# Fitting a minibinder to a CARD protein

The surface covered by the binder ran across several helices and loops of a CARD domain-containing protein from Testudinoidea. At one end lay small polar residues and an arginine; at the other, a phenylalanine and a leucine sat among charged side chains. Every structure and binding outcome here was predicted by a computer model, and none was measured.

The target sequence: FRHSLTILLNPAGSGGKGQQPEPSDSATGKEEEHFVDRYRVQLIERTTPVEPILDLLHGTVLDNEQYQTIRSGSTSQEKMRKLYQLMPSWNKKCKDQFYEALKAKNRFLIEDLEGN

The starting binder, 91 residues long: SEEISRRARERLRELRELLRRKIRELEAMGERSEKEEQNLRLYRFQLEKAEKFLRTGASEERFREFLEYVRNSELVDSGPKAEEILEILAQ

The predicted pose of the binder on its target:
């Protein structure tokens, strides 16, 4: 049943800006795929528990309604999917805070993804 | 480390065998719910780390972090076992 994993990456979405001429320093614009975006599929599938992470994001990245909505998911996968539905609205600072929350509460998973 | 004593290591071996058993039970199911799929992935992850700790003897700090991770996963079987080990370490 591995066919469902085919959609892993979509390198096509970059886009739309005359900015991608050179990966000089502004390679950050192209190569700056945030860790949480790069590992979206694995983070959705493998992150548990999710609620302690949500607790760290509550009041900064997540307002109370978002927090409660995400917690209503019945599985960690469902909670992570709900969290990722908000992510397109997040700036880099929000994604950094999520990454730090992942490191604080799921250190072993994060180390595995980073190759340690 | 040094005094993750014979007792703590024995309990970690028991956690390893419990994880192996839970994984086999879940793998044998014809269909799994989303929760069961997540539990299976979590048990596999916990097993890999438990085996690494038994093989390498990581520091007490890392061992405690691992056990807290297992306890916080809220899995019915592995969580309580991890809590038992944490209590032994606190003695």
């Amino acid at each position: 049943f591995r066919h469902s994993l085919t959609i892993l990456l979509n390198p096509a979405g970059s886009g739309g800006k005359g900015q991608q001429p050179e990966p000089s320093d502004s390679a950050t614009g192209k190569e700056e795929e945030h860790f949480v975006d790069r590992y979206r599929v694995q983070l959705i599938e493998r992150t548990t528990p999710v609620e302690p992470i949500l607790d760290l994001l509550h009041g900064t990245v997540l307002d109370n309604e978002q927090y409660q909505t995400i917690r209503s998911g019945s599985t960690s996968q469902e909670k992570m999917r709900k969290l990722y539905q908000l992510m397109p609205s997040w700036n880099k600072k929000c994604k950094d805070q999520f990454y730090e929350a992942l490191k604080a509460k799921n250190r072993f998973l994060i180390e595995d993804l980073e190759g340690n | 480390s040094e005094e993750i004593s014979r007792r703590a290591r024995e309990r970690l071996r028991e956690l390893r065998e419990l994880l192996r058993r839970k994984i086999r039970e879940l793998e044998a199911m014809g269909e799994r719910s989303e929760k069961e799929e997540q539990n299976l992935r979590l048990y596999r992850f916990q097993l890999e780390k438990a085996e690494k700790f038994l093989r390498t003897g990581a520091s007490e700090e890392r061992f405690r972090e691992f056990l807290e991770y297992v306890r916080n996963s809220e899995l019915v079987d592995s969580g309580p076992k991890a809590e038992e080990i944490l209590e032994i370490l606190a003695q």

The binder faced the target with its second and third helices. A script chose the mutations, all in the binder, and each mutant was compared with the best design so far, called the reference.

## 1. R62->S and F66->A

We began on helix 3, where both residues lay against the target's F108. R62 also formed a salt bridge with E111, though it sat near the positive R107.

By the model, this mutant was far less likely to bind, and it had no reliable pose. Shortening two side chains probably stripped away some of the cover around F108.

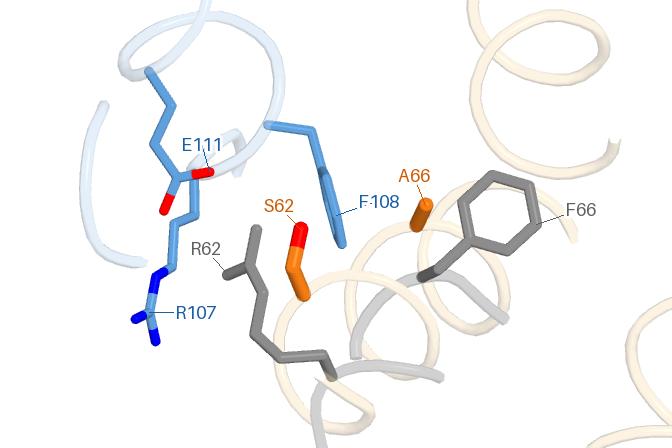
R62->S and F66->A on the earlier pose near R107, F108 and E111, with old side chains gray, new ones orange and target residues blue. Dashes in these pictures mark polar contacts in a single prediction; the text follows the consensus of the predictions, so the two can differ.

## 2. Q38->H and F45->I

On helix 2, Q38 rested on the target's S76 and hydrogen-bonded to its backbone. F45 spanned F108, L109 and D112.

A weaker binder was expected, and the model could not place it confidently. Histidine may have missed the amide's hydrogen bond, or isoleucine may have covered less surface than the ring.

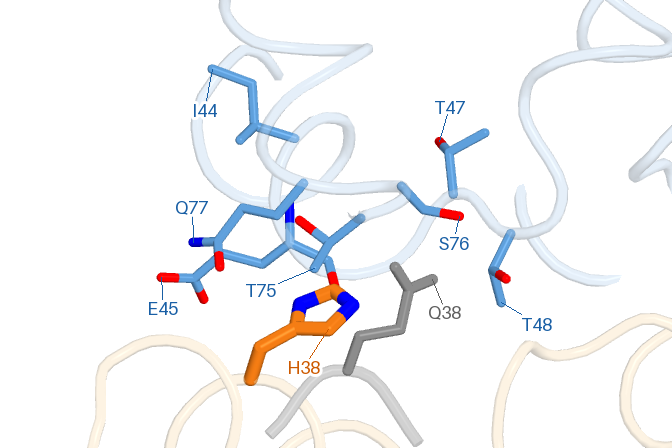
Q38->H beside the target's T75, S76 and Q77.

## 3. F66->Y and Y69->H

Both original rings on helix 3 pressed against the target's F108.

The mutant was predicted to be a much weaker binder, with an uncertain pose. Both positions stayed aromatic but became more polar, which plausibly suited a hydrophobic contact poorly.

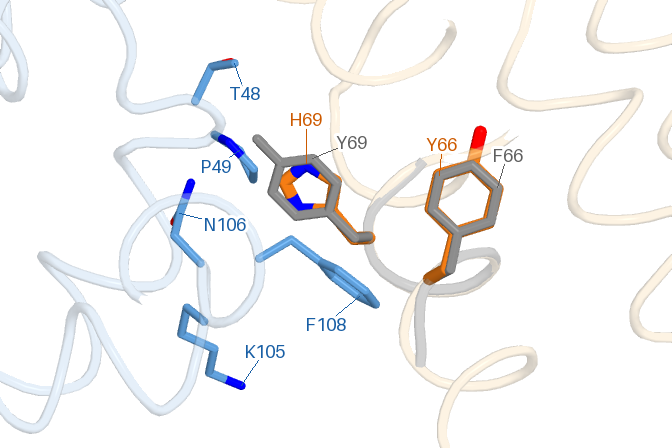
F66->Y and Y69->H on the earlier pose, near the target's N106 and F108.

## 4. E34->A and F66->A

E34, on helix 2, touched and hydrogen-bonded to the target's T75 and paired with R81, although the acidic E78 was close. F66 met F108.

The model judged binding far less likely and offered no dependable pose. Alanine could supply neither the charge nor the ring, so either end of the interface may have suffered.

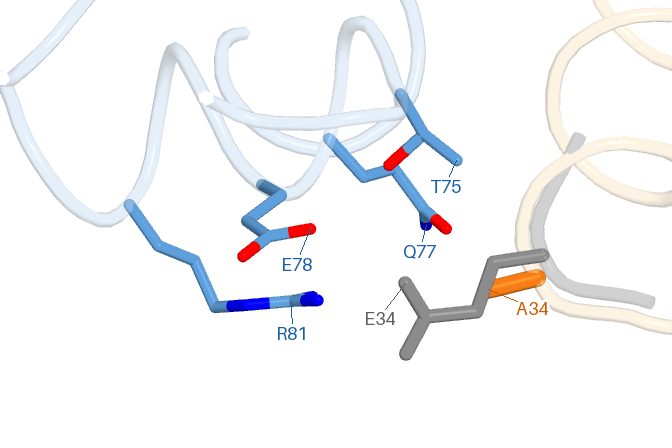
E34->A on the earlier pose, near the target's T75, E78 and R81.

## 5. F53->H and Y69->H

F53 and Y69 reached the target's F108 from helices 2 and 3, respectively.

A much weaker binder was predicted, with no trustworthy placement. Two smaller, polar rings probably made a poorer pocket for phenylalanine.

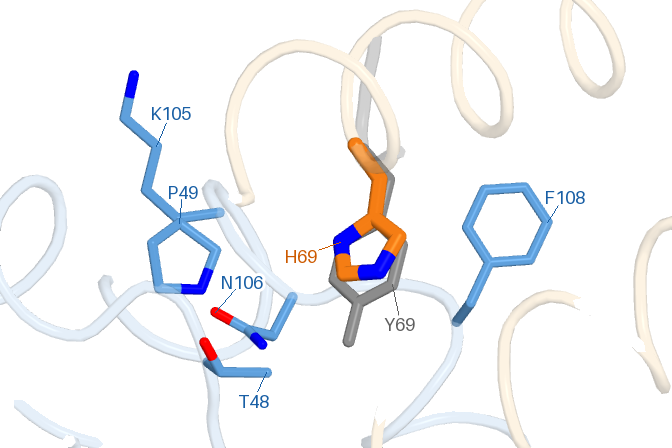
Y69->H on the earlier pose, near the target's P49, N106 and F108.

## 6. E34->Q and K35->R

E34 held the target's T75 and R81, while its neighbour K35 only grazed T75.

This pair left the binder far less likely to bind, by the model, and its pose unresolved. Glutamine resembles glutamate in shape but lacks its charge, which suggested a role for the R81 salt bridge. The new arginine could also have contributed.

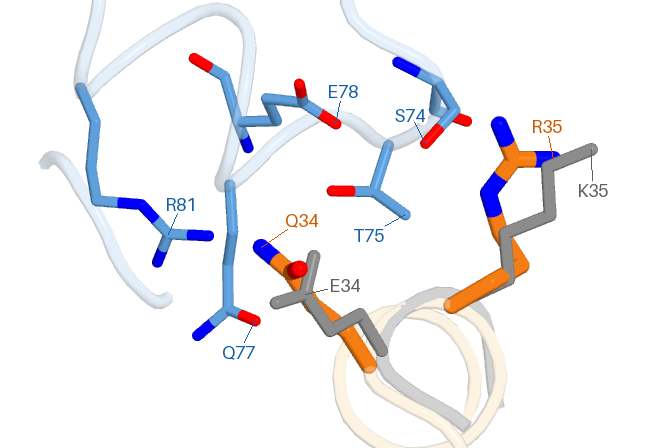
E34->Q and K35->R on the earlier pose, near the target's T75, E78 and R81.

## 7. K49->I and T56->E

Both positions were on helix 2. K49 lay against the target's F108, and T56 had no lasting contact with the target.

The mutant was expected to be a far stronger binder and became the reference. I49 kept the F108 contact, while E56 stayed clear of the target. Elsewhere, the binder's Q38 shifted its packing from S76 to Q77, and its N72 met P49. Replacing a charge with a hydrocarbon beside F108 was the likeliest explanation, although neither mutation was tested alone.

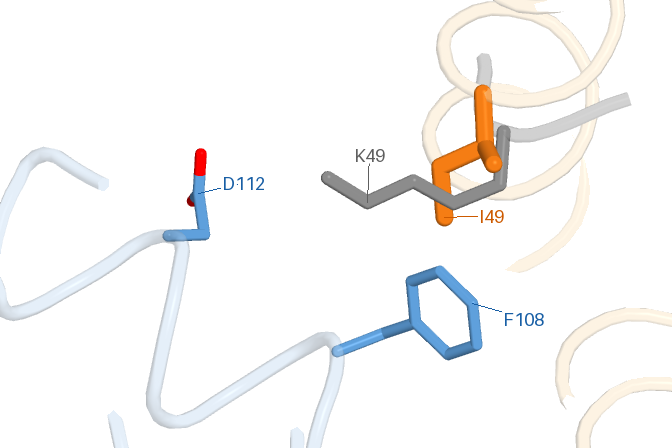
K49->I beside the target's F108 and D112.

## 8. Y69->T and E74->D

Y69 rested on the target's F108. E74, in the loop after helix 3, leaned on P49 and hydrogen-bonded to T48 and S76.

By the model, binding became less likely. T69 only brushed N106 and F108, and D74 lost both hydrogen bonds and scarcely reached P49. Both replacements appeared too short for the gaps they had to cross.

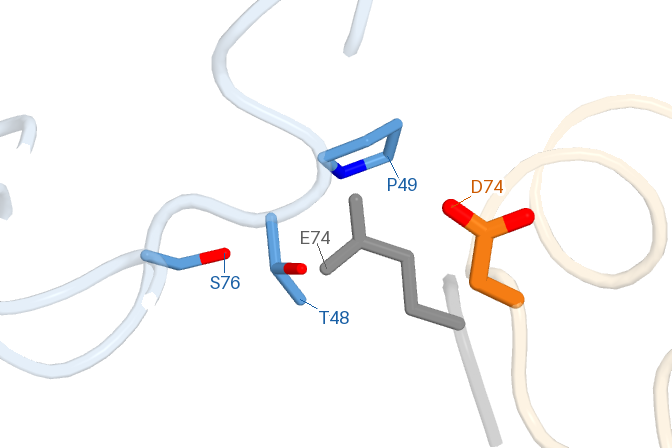
E74->D beside the target's T48, P49 and S76.

## 9. E34->M and R62->L

In this reference, E34 touched the target's Q77 and bridged to R81. R62 touched F108 and bridged to E111.

The prediction was for a much weaker binder, lying in a different pose. M34 made no sustained contact, while L62 settled against R107 and F108. The leucine's packing apparently could not make up for two lost salt bridges.

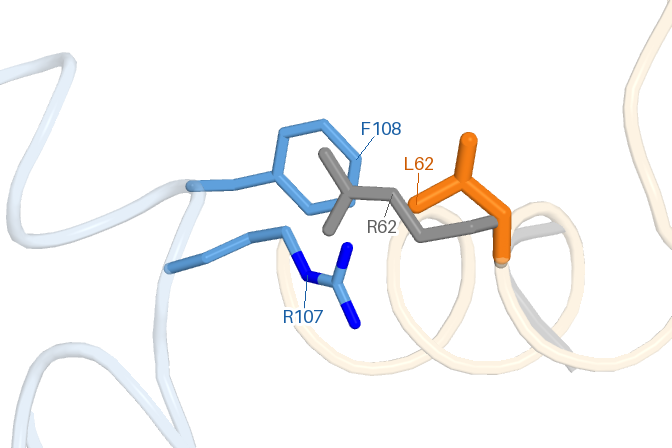
R62->L near the target's R107 and F108, with the old binder laid onto the new pose.

## 10. Q38->N and S59->P

Q38 lay against the target's Q77. S59, in the loop between helices 2 and 3, had no persistent target contact.

The model found this mutant more likely to bind, so both mutations were kept. In a shifted pose, N38 touched T75 and Q77 and hydrogen-bonded to S76 and to Q77, including its backbone. The binder's R41 gained a hydrogen bond to Q77 but neared the positive R81; L42 met R46, and N72 left P49. The shorter amide may have fitted this polar patch better, or P59, still away from the target, may have stiffened the loop.

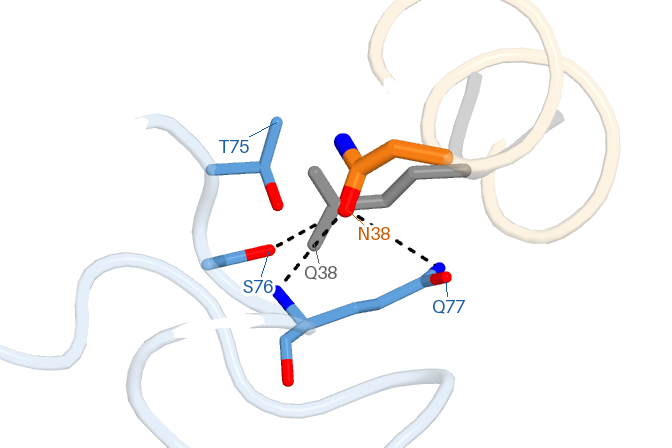
Q38->N near the target's T75, S76 and Q77, with the old binder laid onto the new pose.

## 11. E61->T and F63->L

Neither of these helix 3 residues had a regular contact with the target.

The mutant was about as likely to bind, by the model, and the reference stood. Neither new residue engaged the target. The pose shifted and N38 lost its contacts with T75, S76 and the Q77 backbone, suggesting that these were dispensable.

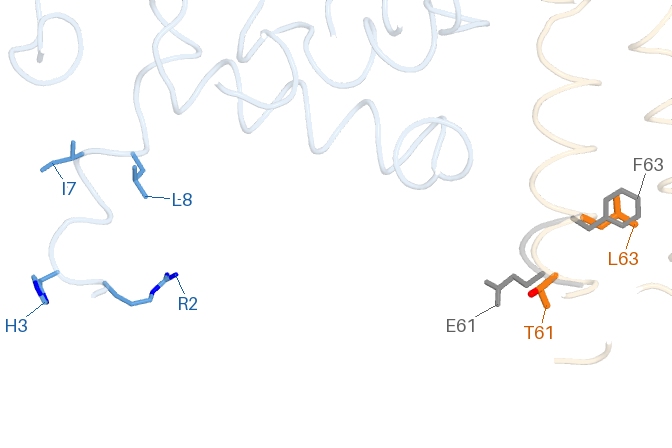
E61->T and F63->L, drawn with the target's R2, H3, I7 and L8.

## 12. I49->V and K52->G

On helix 2, I49 sat against the target's F108, and K52 just skimmed D112.

Expected binding strength was essentially unchanged, and the mutations were not kept. V49 still met F108, G52 made no stable contact, and the binder's R62 left F108 as the pose moved. A smaller branched hydrocarbon seemed sufficient at position 49.

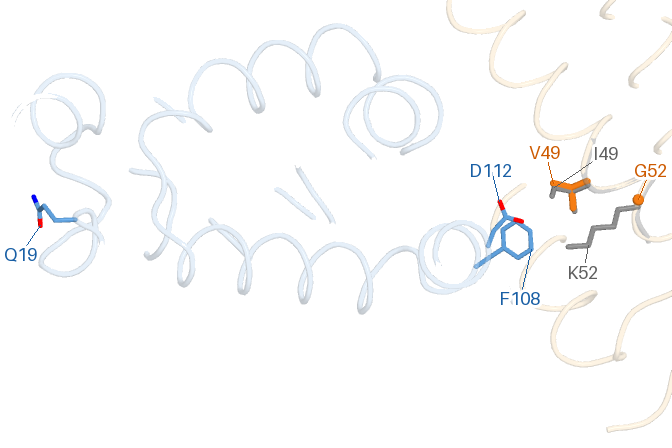
I49->V and K52->G near the target's F108 and D112.

## 13. E65->L and N72->D

On helix 3, E65 lay on the target's R107 and F108, forming a salt bridge with R107 but sitting near the negative E111. N72 lightly touched T48 and P49.

A stronger binder was expected, and this became the reference. L65 kept both packing contacts, while D72 remained marginal. The pose shifted, the binder's E61 took over the R107 salt bridge, and N38 lost its contacts with T75, S76 and the Q77 backbone. Leucine probably suited F108 and relieved repulsion from E111, though a contribution from D72 could not be excluded.

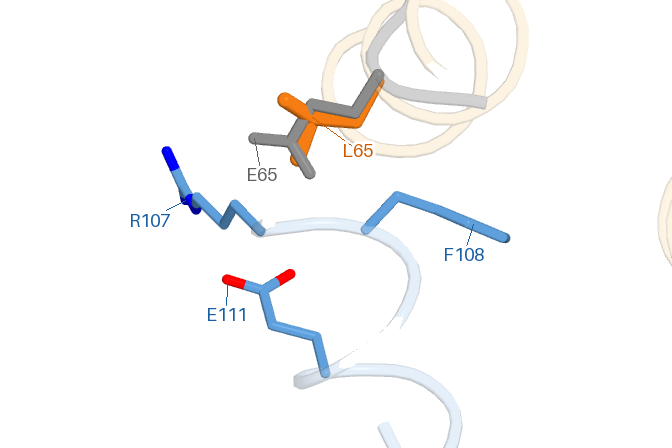
E65->L beside the target's R107, F108 and E111.

## 14. E34->R and D72->L

E34 was paired with the target's R81, and D72 made only glancing contact with T48 and P49.

By the model, this mutant was far less likely to bind, and no convincing pose emerged. Arginine facing R81 would plausibly turn attraction into repulsion. The leucine's share remained unknown.

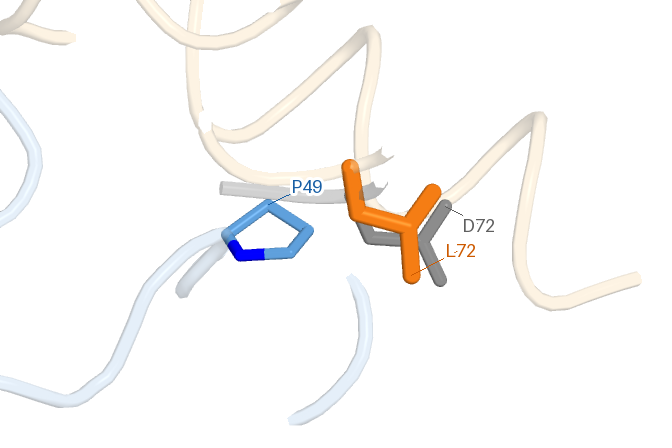
D72->L on the earlier pose, beside the target's P49.

## 15. R20->E and N39->D

R20, on helix 1, and N39, on helix 2, both lacked consistent target contacts.

The model expected a binder of similar strength, so the reference stayed. Neither acid engaged the target, which probably explained why the added negative charge mattered little.

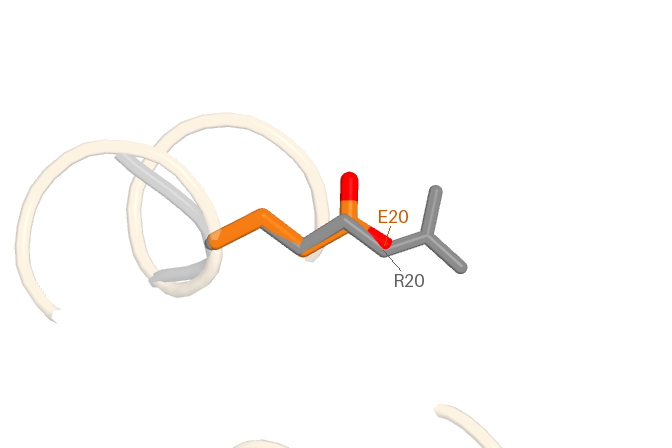
R20->E, with no target residue near enough to be drawn.

## 16. R20->K and N38->E

R20 stood away from the interface, while N38 touched and hydrogen-bonded to the target's Q77.

Binding was predicted to be about equally likely, and the reference was retained. K20 stayed out of contact. E38 lay along T75, S76 and Q77, hydrogen-bonding to the backbone of the last two. The binder's K35, R41 and R62 gained contacts with T75, Q77 and D112, respectively, but F45 left D112 and F53 left F108. These gains and losses may have cancelled.

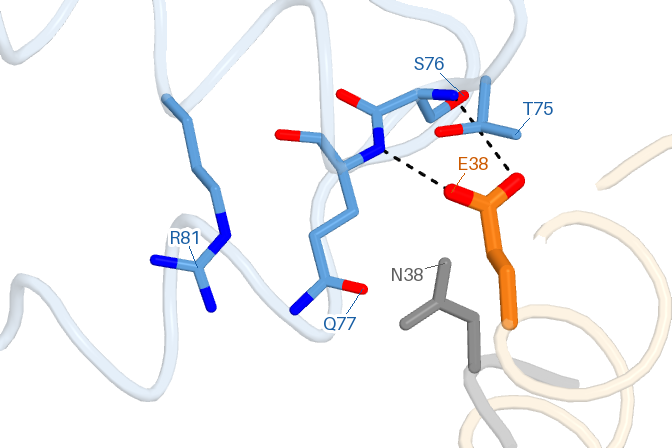
N38->E beside the target's T75, S76, Q77 and R81.

## The final design and what the target wants

The best design was mutant 13, carrying Q38->N, K49->I, T56->E, S59->P, E65->L and N72->D. It had a confidently modelled interface and was expected to be a far stronger binder than the start.

Its sequence: SEEISRRARERLRELRELLRRKIRELEAMGERSEKEENNLRLYRFQLEIAEKFLREGAPEERFRLFLEYVRDSELVDSGPKAEEILEILAQ

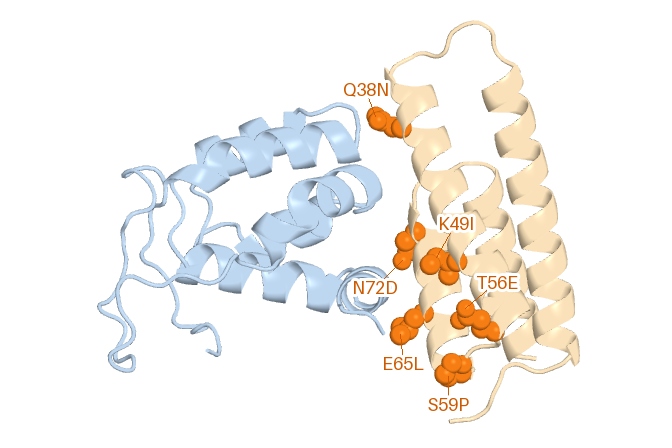
The final complex, with the target pale blue, the binder pale orange and side chains changed from the start as orange spheres.

Because mutations came in pairs, each position's role remained an inference. The predictions favored a hydrophobic pocket around the target's F108, built from the binder's I49, F53, L65, F66 and Y69, with F45 alongside covering R46, L109 and D112. Valine was also tolerated at 49.

Around that pocket, they favored matched polar partners: E34 for the target's R81, E61 for R107, and an amide or glutamate at 38 near Q77. They also favored keeping R62, which ended up hydrogen-bonded to the N116 backbone, and a glutamate at 74 long enough to reach S76.

The changes to avoid, on these predictions, were shrinking the rings around F108 or making them more polar, putting charges back at 49 and 65, and giving up the acid at 34, which accompanied a large predicted loss every time.